Mutating an antibody Fv against a Gemmata SMI1/KNR4 family protein

Target, the Gemmata SMI1/KNR4 family protein or one domain of it: MRDIFGNPFRPVVLNPAWRTSDALALARGIYDEGAFDRLPILADALQDAGCDSDDILNHCRGPGPHVRGCWVVDLVLGK

Starting Fv: VH: EVQLVESGGGLVKPGGSLKLSCAASGFDFEDYRMSWVRQTPEKRLELVAHIYKYKGAAYYPDTVKGRFTISRDNAKNTLYLQMSSLKSEDTAMYYCTREEINYRVMDYWGQGTTLTVSS VL: DIVMTQSHKFMSTSVGDRVSITCKASQDVYKLLAWYQQRPGQSPKLLIYSASSRYTGVPDRFTGSGSGTDFTFTISSVQAEDLAVYYCQQAYSGSRTFGGGTKLEIK

H: and L: mark the antibody's heavy and light chains, each numbered sequentially, and target residues carry no prefix. All structures and outcomes were computed, not measured.

The site was largely helical and acidic. D22, D37, D44 and D48 lay among nonpolar A25, L26, P40 and I41, with Q47, R38 and R61 also at the interface. Each mutant was built on and compared with the parent sequence, the best design so far.

Mutant 1. H:R33->F + H:Y52->I + H:Y54->K + H:R104->L. H:R33 and H:R104 had formed salt bridges to D48 and D44 respectively, H:Y52 hydrogen-bonded to D44 and R61, and H:Y54 lay along D48 to G50. The mutant was predicted to bind worse. It could not be placed reliably, perhaps because two acids lost their charged partners.

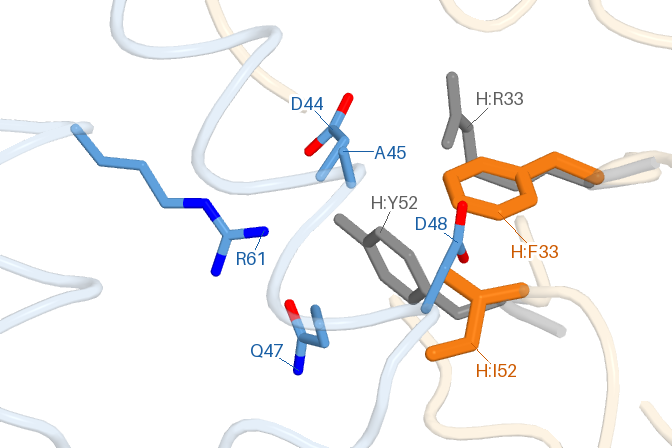
H:Y52->I + H:R33->F overlaid on the parent pose near D44 and D48, with old side chains gray, new ones orange and target residues blue. In every panel, a dashed line is a polar contact in that particular model; the discussion ignores those that don't recur across predictions.

Mutant 2. H:Y52->Q + H:I101->H + H:Y103->W + L:Y30->R. H:Y52 had bonded to D44 and R61, H:I101 grazed D22 and I41, H:Y103 met R38, and L:Y30 met D37. Predicted binding was worse. The placement was uncertain, so contacts offered no explanation.

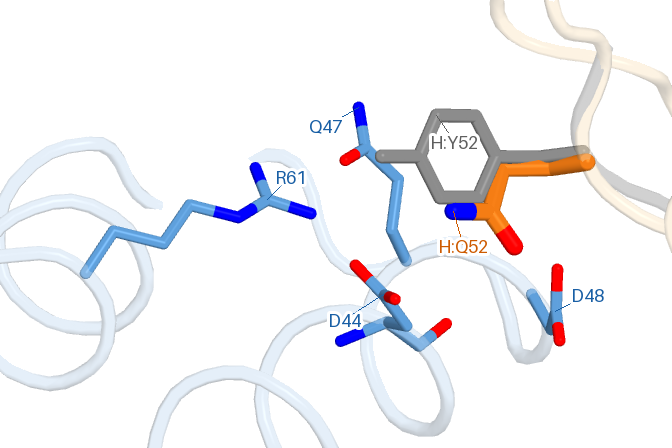
H:Y52->Q overlaid on the parent pose near D44 and R61.

Mutant 3. H:R33->Y + H:Y52->L + H:K53->R + H:N102->F. H:R33 had paired with D48, H:Y52 with D44 and R61, and H:K53 with D22 and D48, while H:N102 made a backbone hydrogen bond to R38. This mutant was predicted to bind far better and became the parent sequence. H:F102 kept that bond and covered D22, A25 and L26. H:Y33 hydrogen-bonded to the A45 backbone, H:L52 rested against Q47 and D48, and H:R53 retained both salt bridges. Burying the nonpolar patch plausibly helped, though no mutation was tested alone.

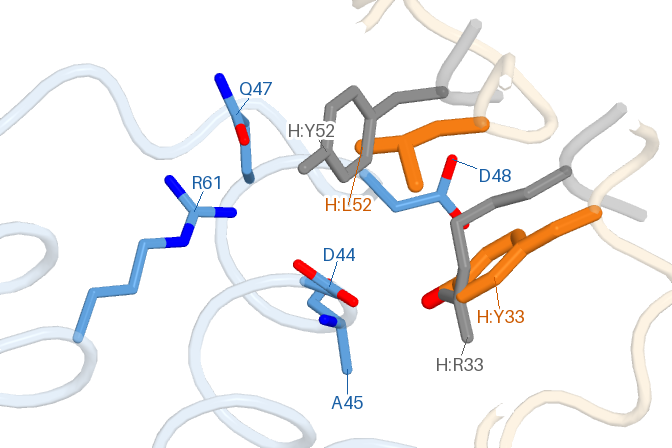
H:Y52->L + H:R33->Y beside D44, A45, Q47 and D48.

Mutant 4. H:L52->H + H:R53->P + H:K55->S + H:A57->K. H:L52 and H:A57 had touched Q47, H:R53 bridged D22 and D48, and H:K55 met G50. The mutant was predicted to bind far worse. No dependable pose emerged; proline removed a charge and may have distorted the loop.

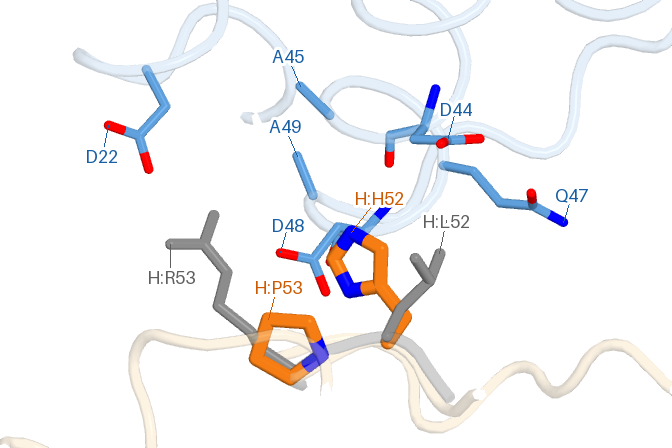
H:L52->H + H:R53->P overlaid on the parent pose near D22, Q47 and D48.

Mutant 5. H:Y33->D + H:Y54->K + L:Y92->W. Both heavy-chain tyrosines had contacted D48, H:Y33 also reached D44 and A45, and L:Y92 lay on P40. Modelled binding was far worse. The pose was unresolved, but an aspartate facing two acids would probably be repelled.

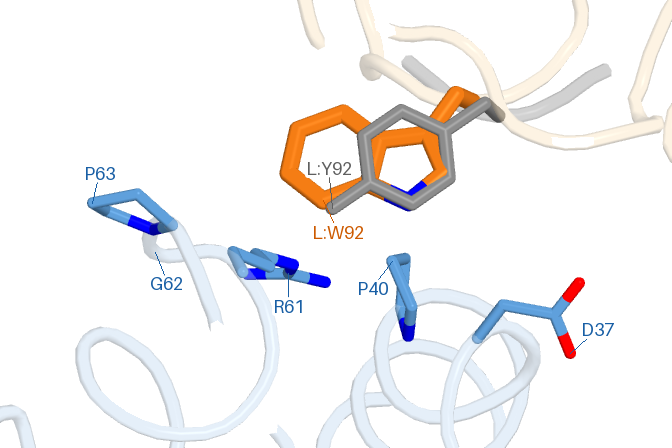
L:Y92->W near P40, R61 and G62.

Mutant 6. H:Y33->H + H:R53->L + L:Y30->F + L:Y92->F. The heavy-chain pair had engaged D22, D44, A45 and D48, and the light-chain tyrosines touched D37 and P40. This combination was predicted to bind far worse. It found no convincing placement, possibly because leucine could not replace the H:R53 salt bridges.

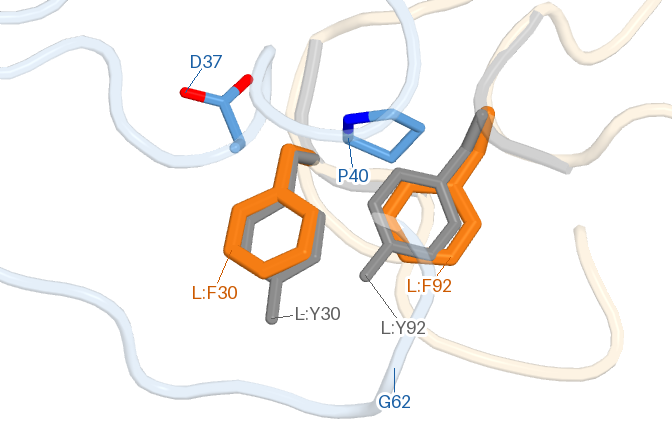
L:Y92->F + L:Y30->F overlaid on the parent pose near D37 and P40.

Mutant 7. H:R53->L + H:Y54->R + H:R104->W + L:Y30->A. H:R53 had bridged D22 and D48, H:Y54 touched D48, H:R104 held P40, I41 and D44, and L:Y30 met D37. Binding was predicted to be far worse, with no reliable pose. Losing both salt-bridging arginines was a likely cause.

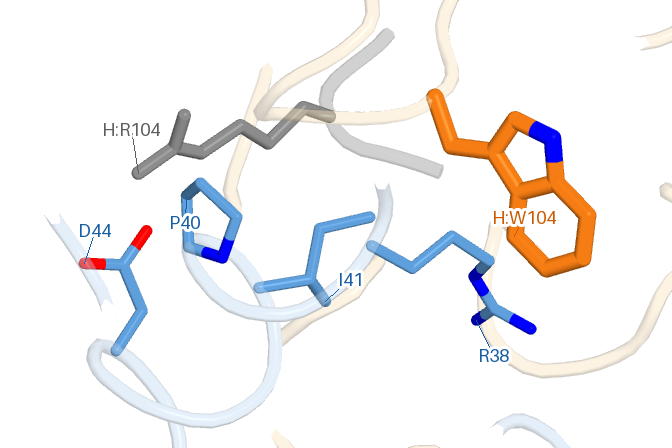
H:R104->W beside P40, I41 and D44.

Mutant 8. H:Y33->L + H:R53->S + H:F102->Y + L:Y92->A. H:Y33 and H:R53 had shared D48, H:F102 covered A25 and L26, and L:Y92 lay on P40. The prediction was for far worse binding. The geometry stayed uncertain, but three smaller side chains probably sacrificed packing and charge pairing.

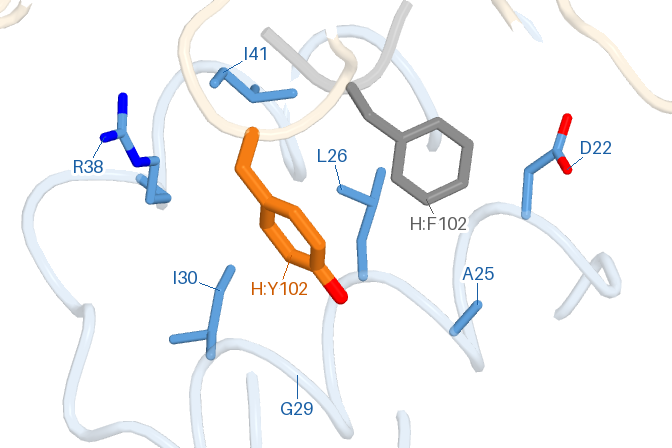
H:F102->Y near A25, L26 and R38.

Mutant 9. H:Y33->K + H:L52->T + H:F102->K + L:Y92->M. The old residues had rested on surfaces including D44, Q47, L26 and P40, respectively. The mutant was predicted to bind far worse and had no trustworthy placement. Despite the acidic surroundings, lysine may have suited the nonpolar A25 and L26 poorly.

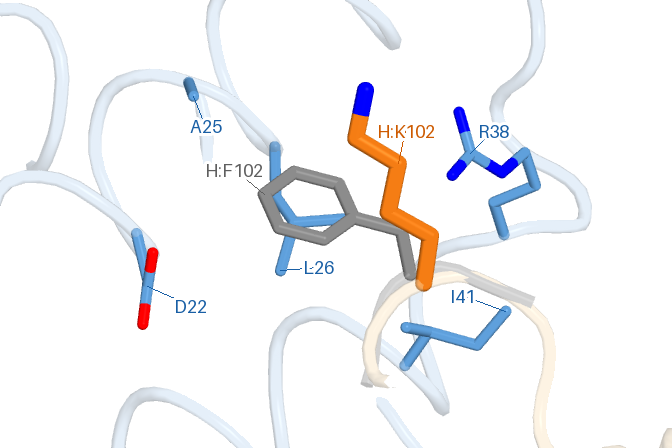
H:F102->K overlaid on the parent pose near D22, A25 and L26.

Mutant 10. H:Y54->R + H:K55->R + H:A57->T. These positions had touched D48, G50 and Q47, respectively. Predicted to bind better, this mutant became the parent sequence. H:R54 reached T20, hydrogen-bonded to S21 and formed a salt bridge with D22. H:R55 lay along D48 to G50 and H:T57 stayed on Q47, while H:Y33 lost its A45 bond. Extra positive charge near D22 may have contributed.

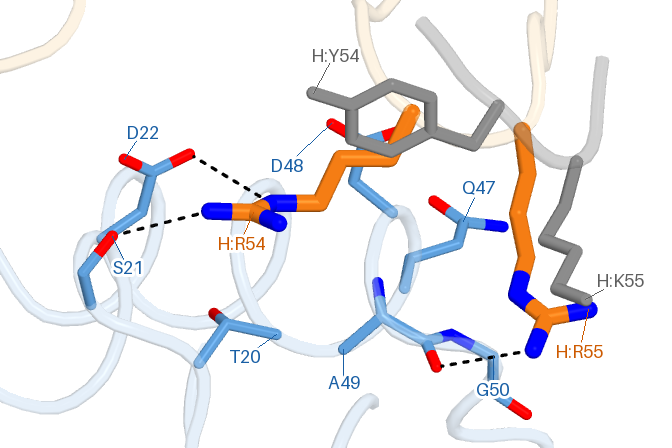
H:K55->R + H:Y54->R near S21, D22, D48 and G50.

Mutant 11. H:G56->P + H:I101->V + L:L32->R + L:A91->P. L:L32 had leaned on R38, H:G56 and H:I101 only brushed the target, and L:A91 made no lasting contact. Computed binding was far worse. L:R32 paired with D37 but approached the like-charged R38, and H:R54 lost T20, S21 and D22. Repulsion or proline-induced loop strain could have been responsible.

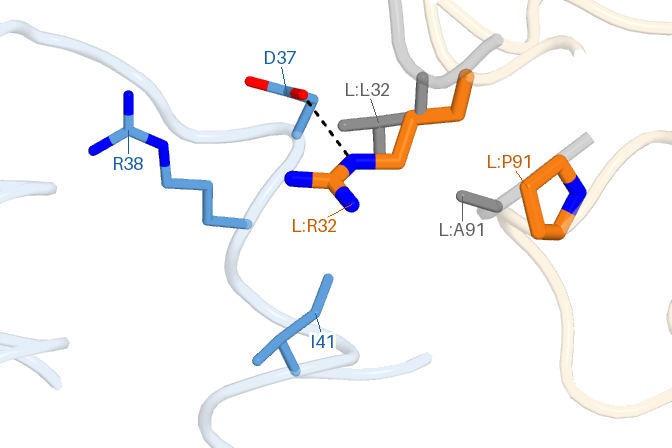
L:L32->R + L:A91->P with D37, R38 and I41.

Mutant 12. H:Y33->W + H:G56->H + H:F102->M + L:Y30->Q. H:Y33 had touched D44, H:G56 grazed D48, H:F102 engaged A25, L26 and R38, and L:Y30 met D37. The mutant was predicted to bind worse. H:W33 added contacts with I41, A45 and D48, but H:M102 lacked the backbone bond to R38. Flexible methionine perhaps seated the loop less well.

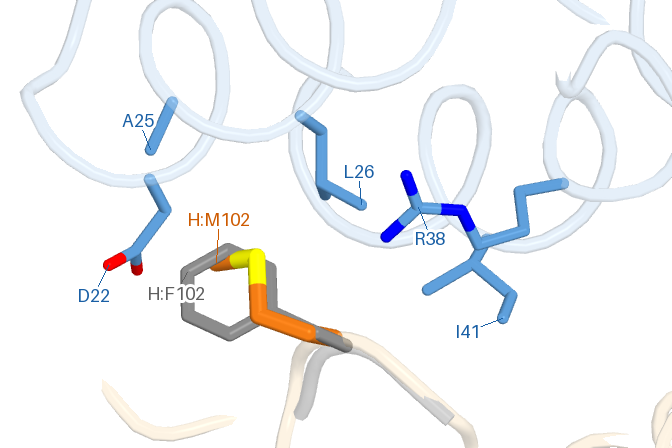
H:F102->M beside A25, L26 and R38.

Mutant 13. H:E99->D + H:E100->S + L:A91->V + L:G94->M. None of these residues had touched the target consistently in the parent sequence. The mutant was predicted to bind better, and all four mutations were carried forward. L:M94 settled against R61, although L:R96 lost its salt bridge to D44. The added packing, or less negative charge facing an acidic site, may explain the gain.

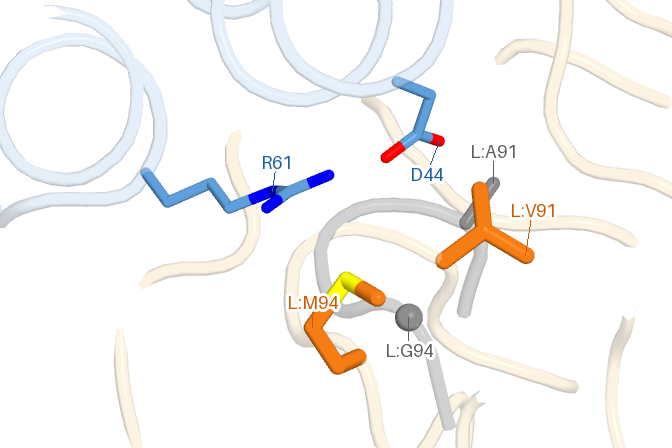
L:G94->M + L:A91->V with D44 and R61.

Mutant 14. H:Y33->K + H:L52->Q + L:Y30->Q. H:Y33 and H:L52 had covered D44, Q47 and D48, and L:Y30 met D37. Predicted binding was far worse. No clear pose formed, suggesting that flexible polar chains replaced this packing poorly.

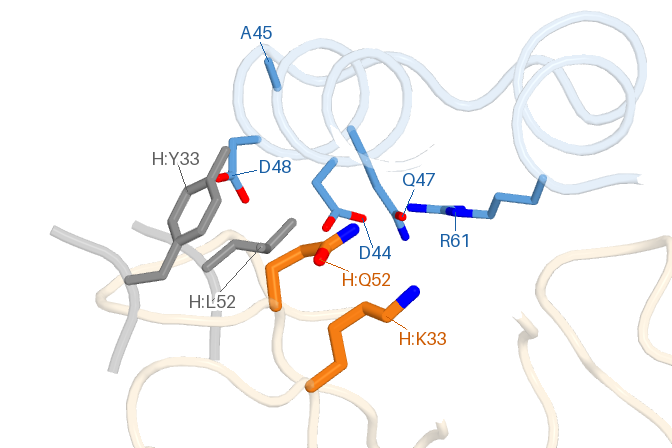
H:L52->Q + H:Y33->K near D44, Q47 and D48.

Mutant 15. H:Y33->L + H:L52->M + L:L32->V + L:M94->Y. The heavy-chain pair had covered D44, Q47 and D48, L:L32 skimmed D37, R38 and I41, and L:M94 met R61. This mutant was predicted to bind far worse. L:Y94 gained hydrogen bonds to Q47 and R61, but H:L33 made no stable contact, and H:M52 and H:T57 left Q47. The lost packing probably outweighed the new bonds.

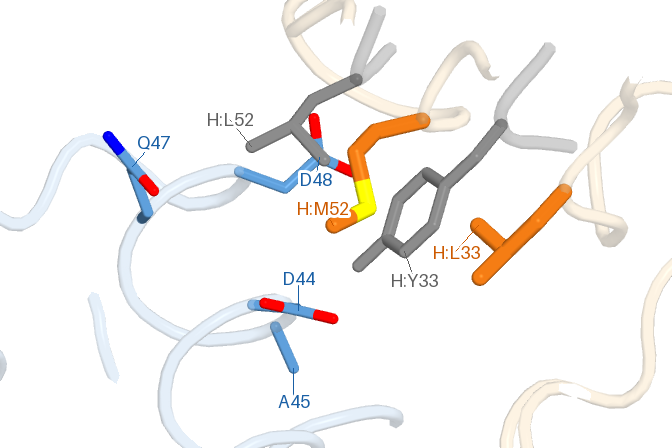
H:L52->M + H:Y33->L with D44, Q47 and D48.

Mutant 16. H:Y33->R + H:L52->I + L:Y30->F + L:L32->V. H:Y33 and H:L52 had shared D48, while L:Y30 touched D37 and L:L32 grazed it. Far worse binding was predicted. H:R33 regained its original salt bridge, but H:I52 lost D48, and H:R54 lost its backbone bond there. Fit around D48 seemed to matter more than another charge pair.

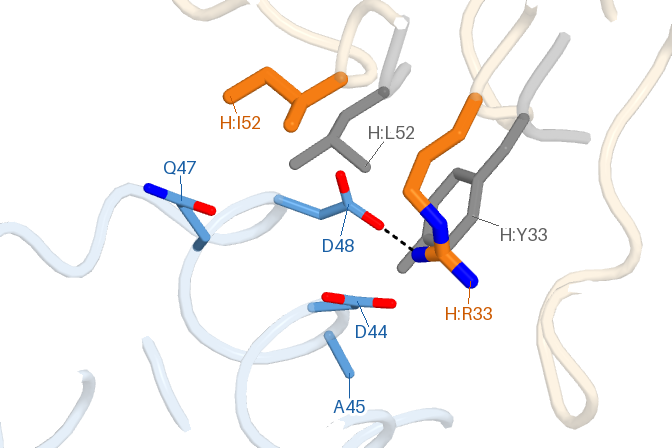
H:Y33->R + H:L52->I beside D44, Q47 and D48.

The best design was mutant 13, which also carried the mutations of mutants 3 and 10. It had a confidently modelled interface and was predicted to bind far better than the starting Fv.

Final Fv: VH: EVQLVESGGGLVKPGGSLKLSCAASGFDFEDYYMSWVRQTPEKRLELVAHILRRRGTAYYPDTVKGRFTISRDNAKNTLYLQMSSLKSEDTAMYYCTRDSIFYRVMDYWGQGTTLTVSS VL: DIVMTQSHKFMSTSVGDRVSITCKASQDVYKLLAWYQQRPGQSPKLLIYSASSRYTGVPDRFTGSGSGTDFTFTISSVQAEDLAVYYCQQVYSMSRTFGGGTKLEIK

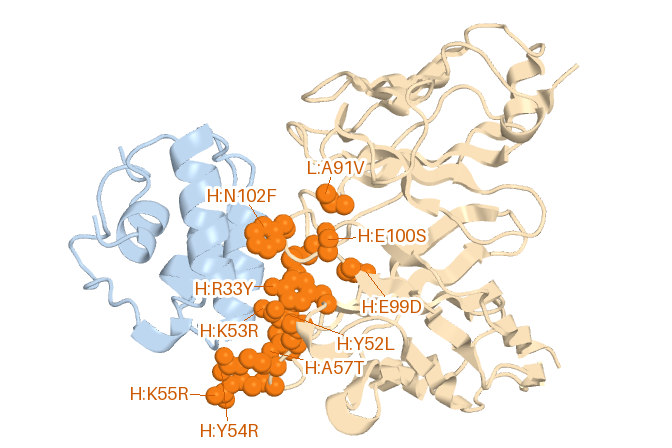
The whole final complex, with the target pale blue, the binder pale orange and side chains that differ from the start as orange spheres.

The predictions favored shaped packing on the target's D44 to D48 stretch, from tyrosine at H:33 and leucine at H:52, and a phenylalanine ring at H:102 over A25 and L26. They favored arginine at H:53 for D22 and D48, and at H:104 for D44 and the P40 backbone. H:R54 added hydrogen bonds to D48, though its D22 salt bridge was absent from the final model. Bulky L:Y30, L:Y92 and L:M94 covered D37, P40 and R61.

The predictions disfavored combinations that removed H:R53 or H:R104, put charge at H:33 or H:102, or introduced loop prolines. Because mutations always came in groups, these preferences remained inferences. Overall, the models favored pairing the target's acids with arginines while preserving the aromatic and nonpolar packing between them.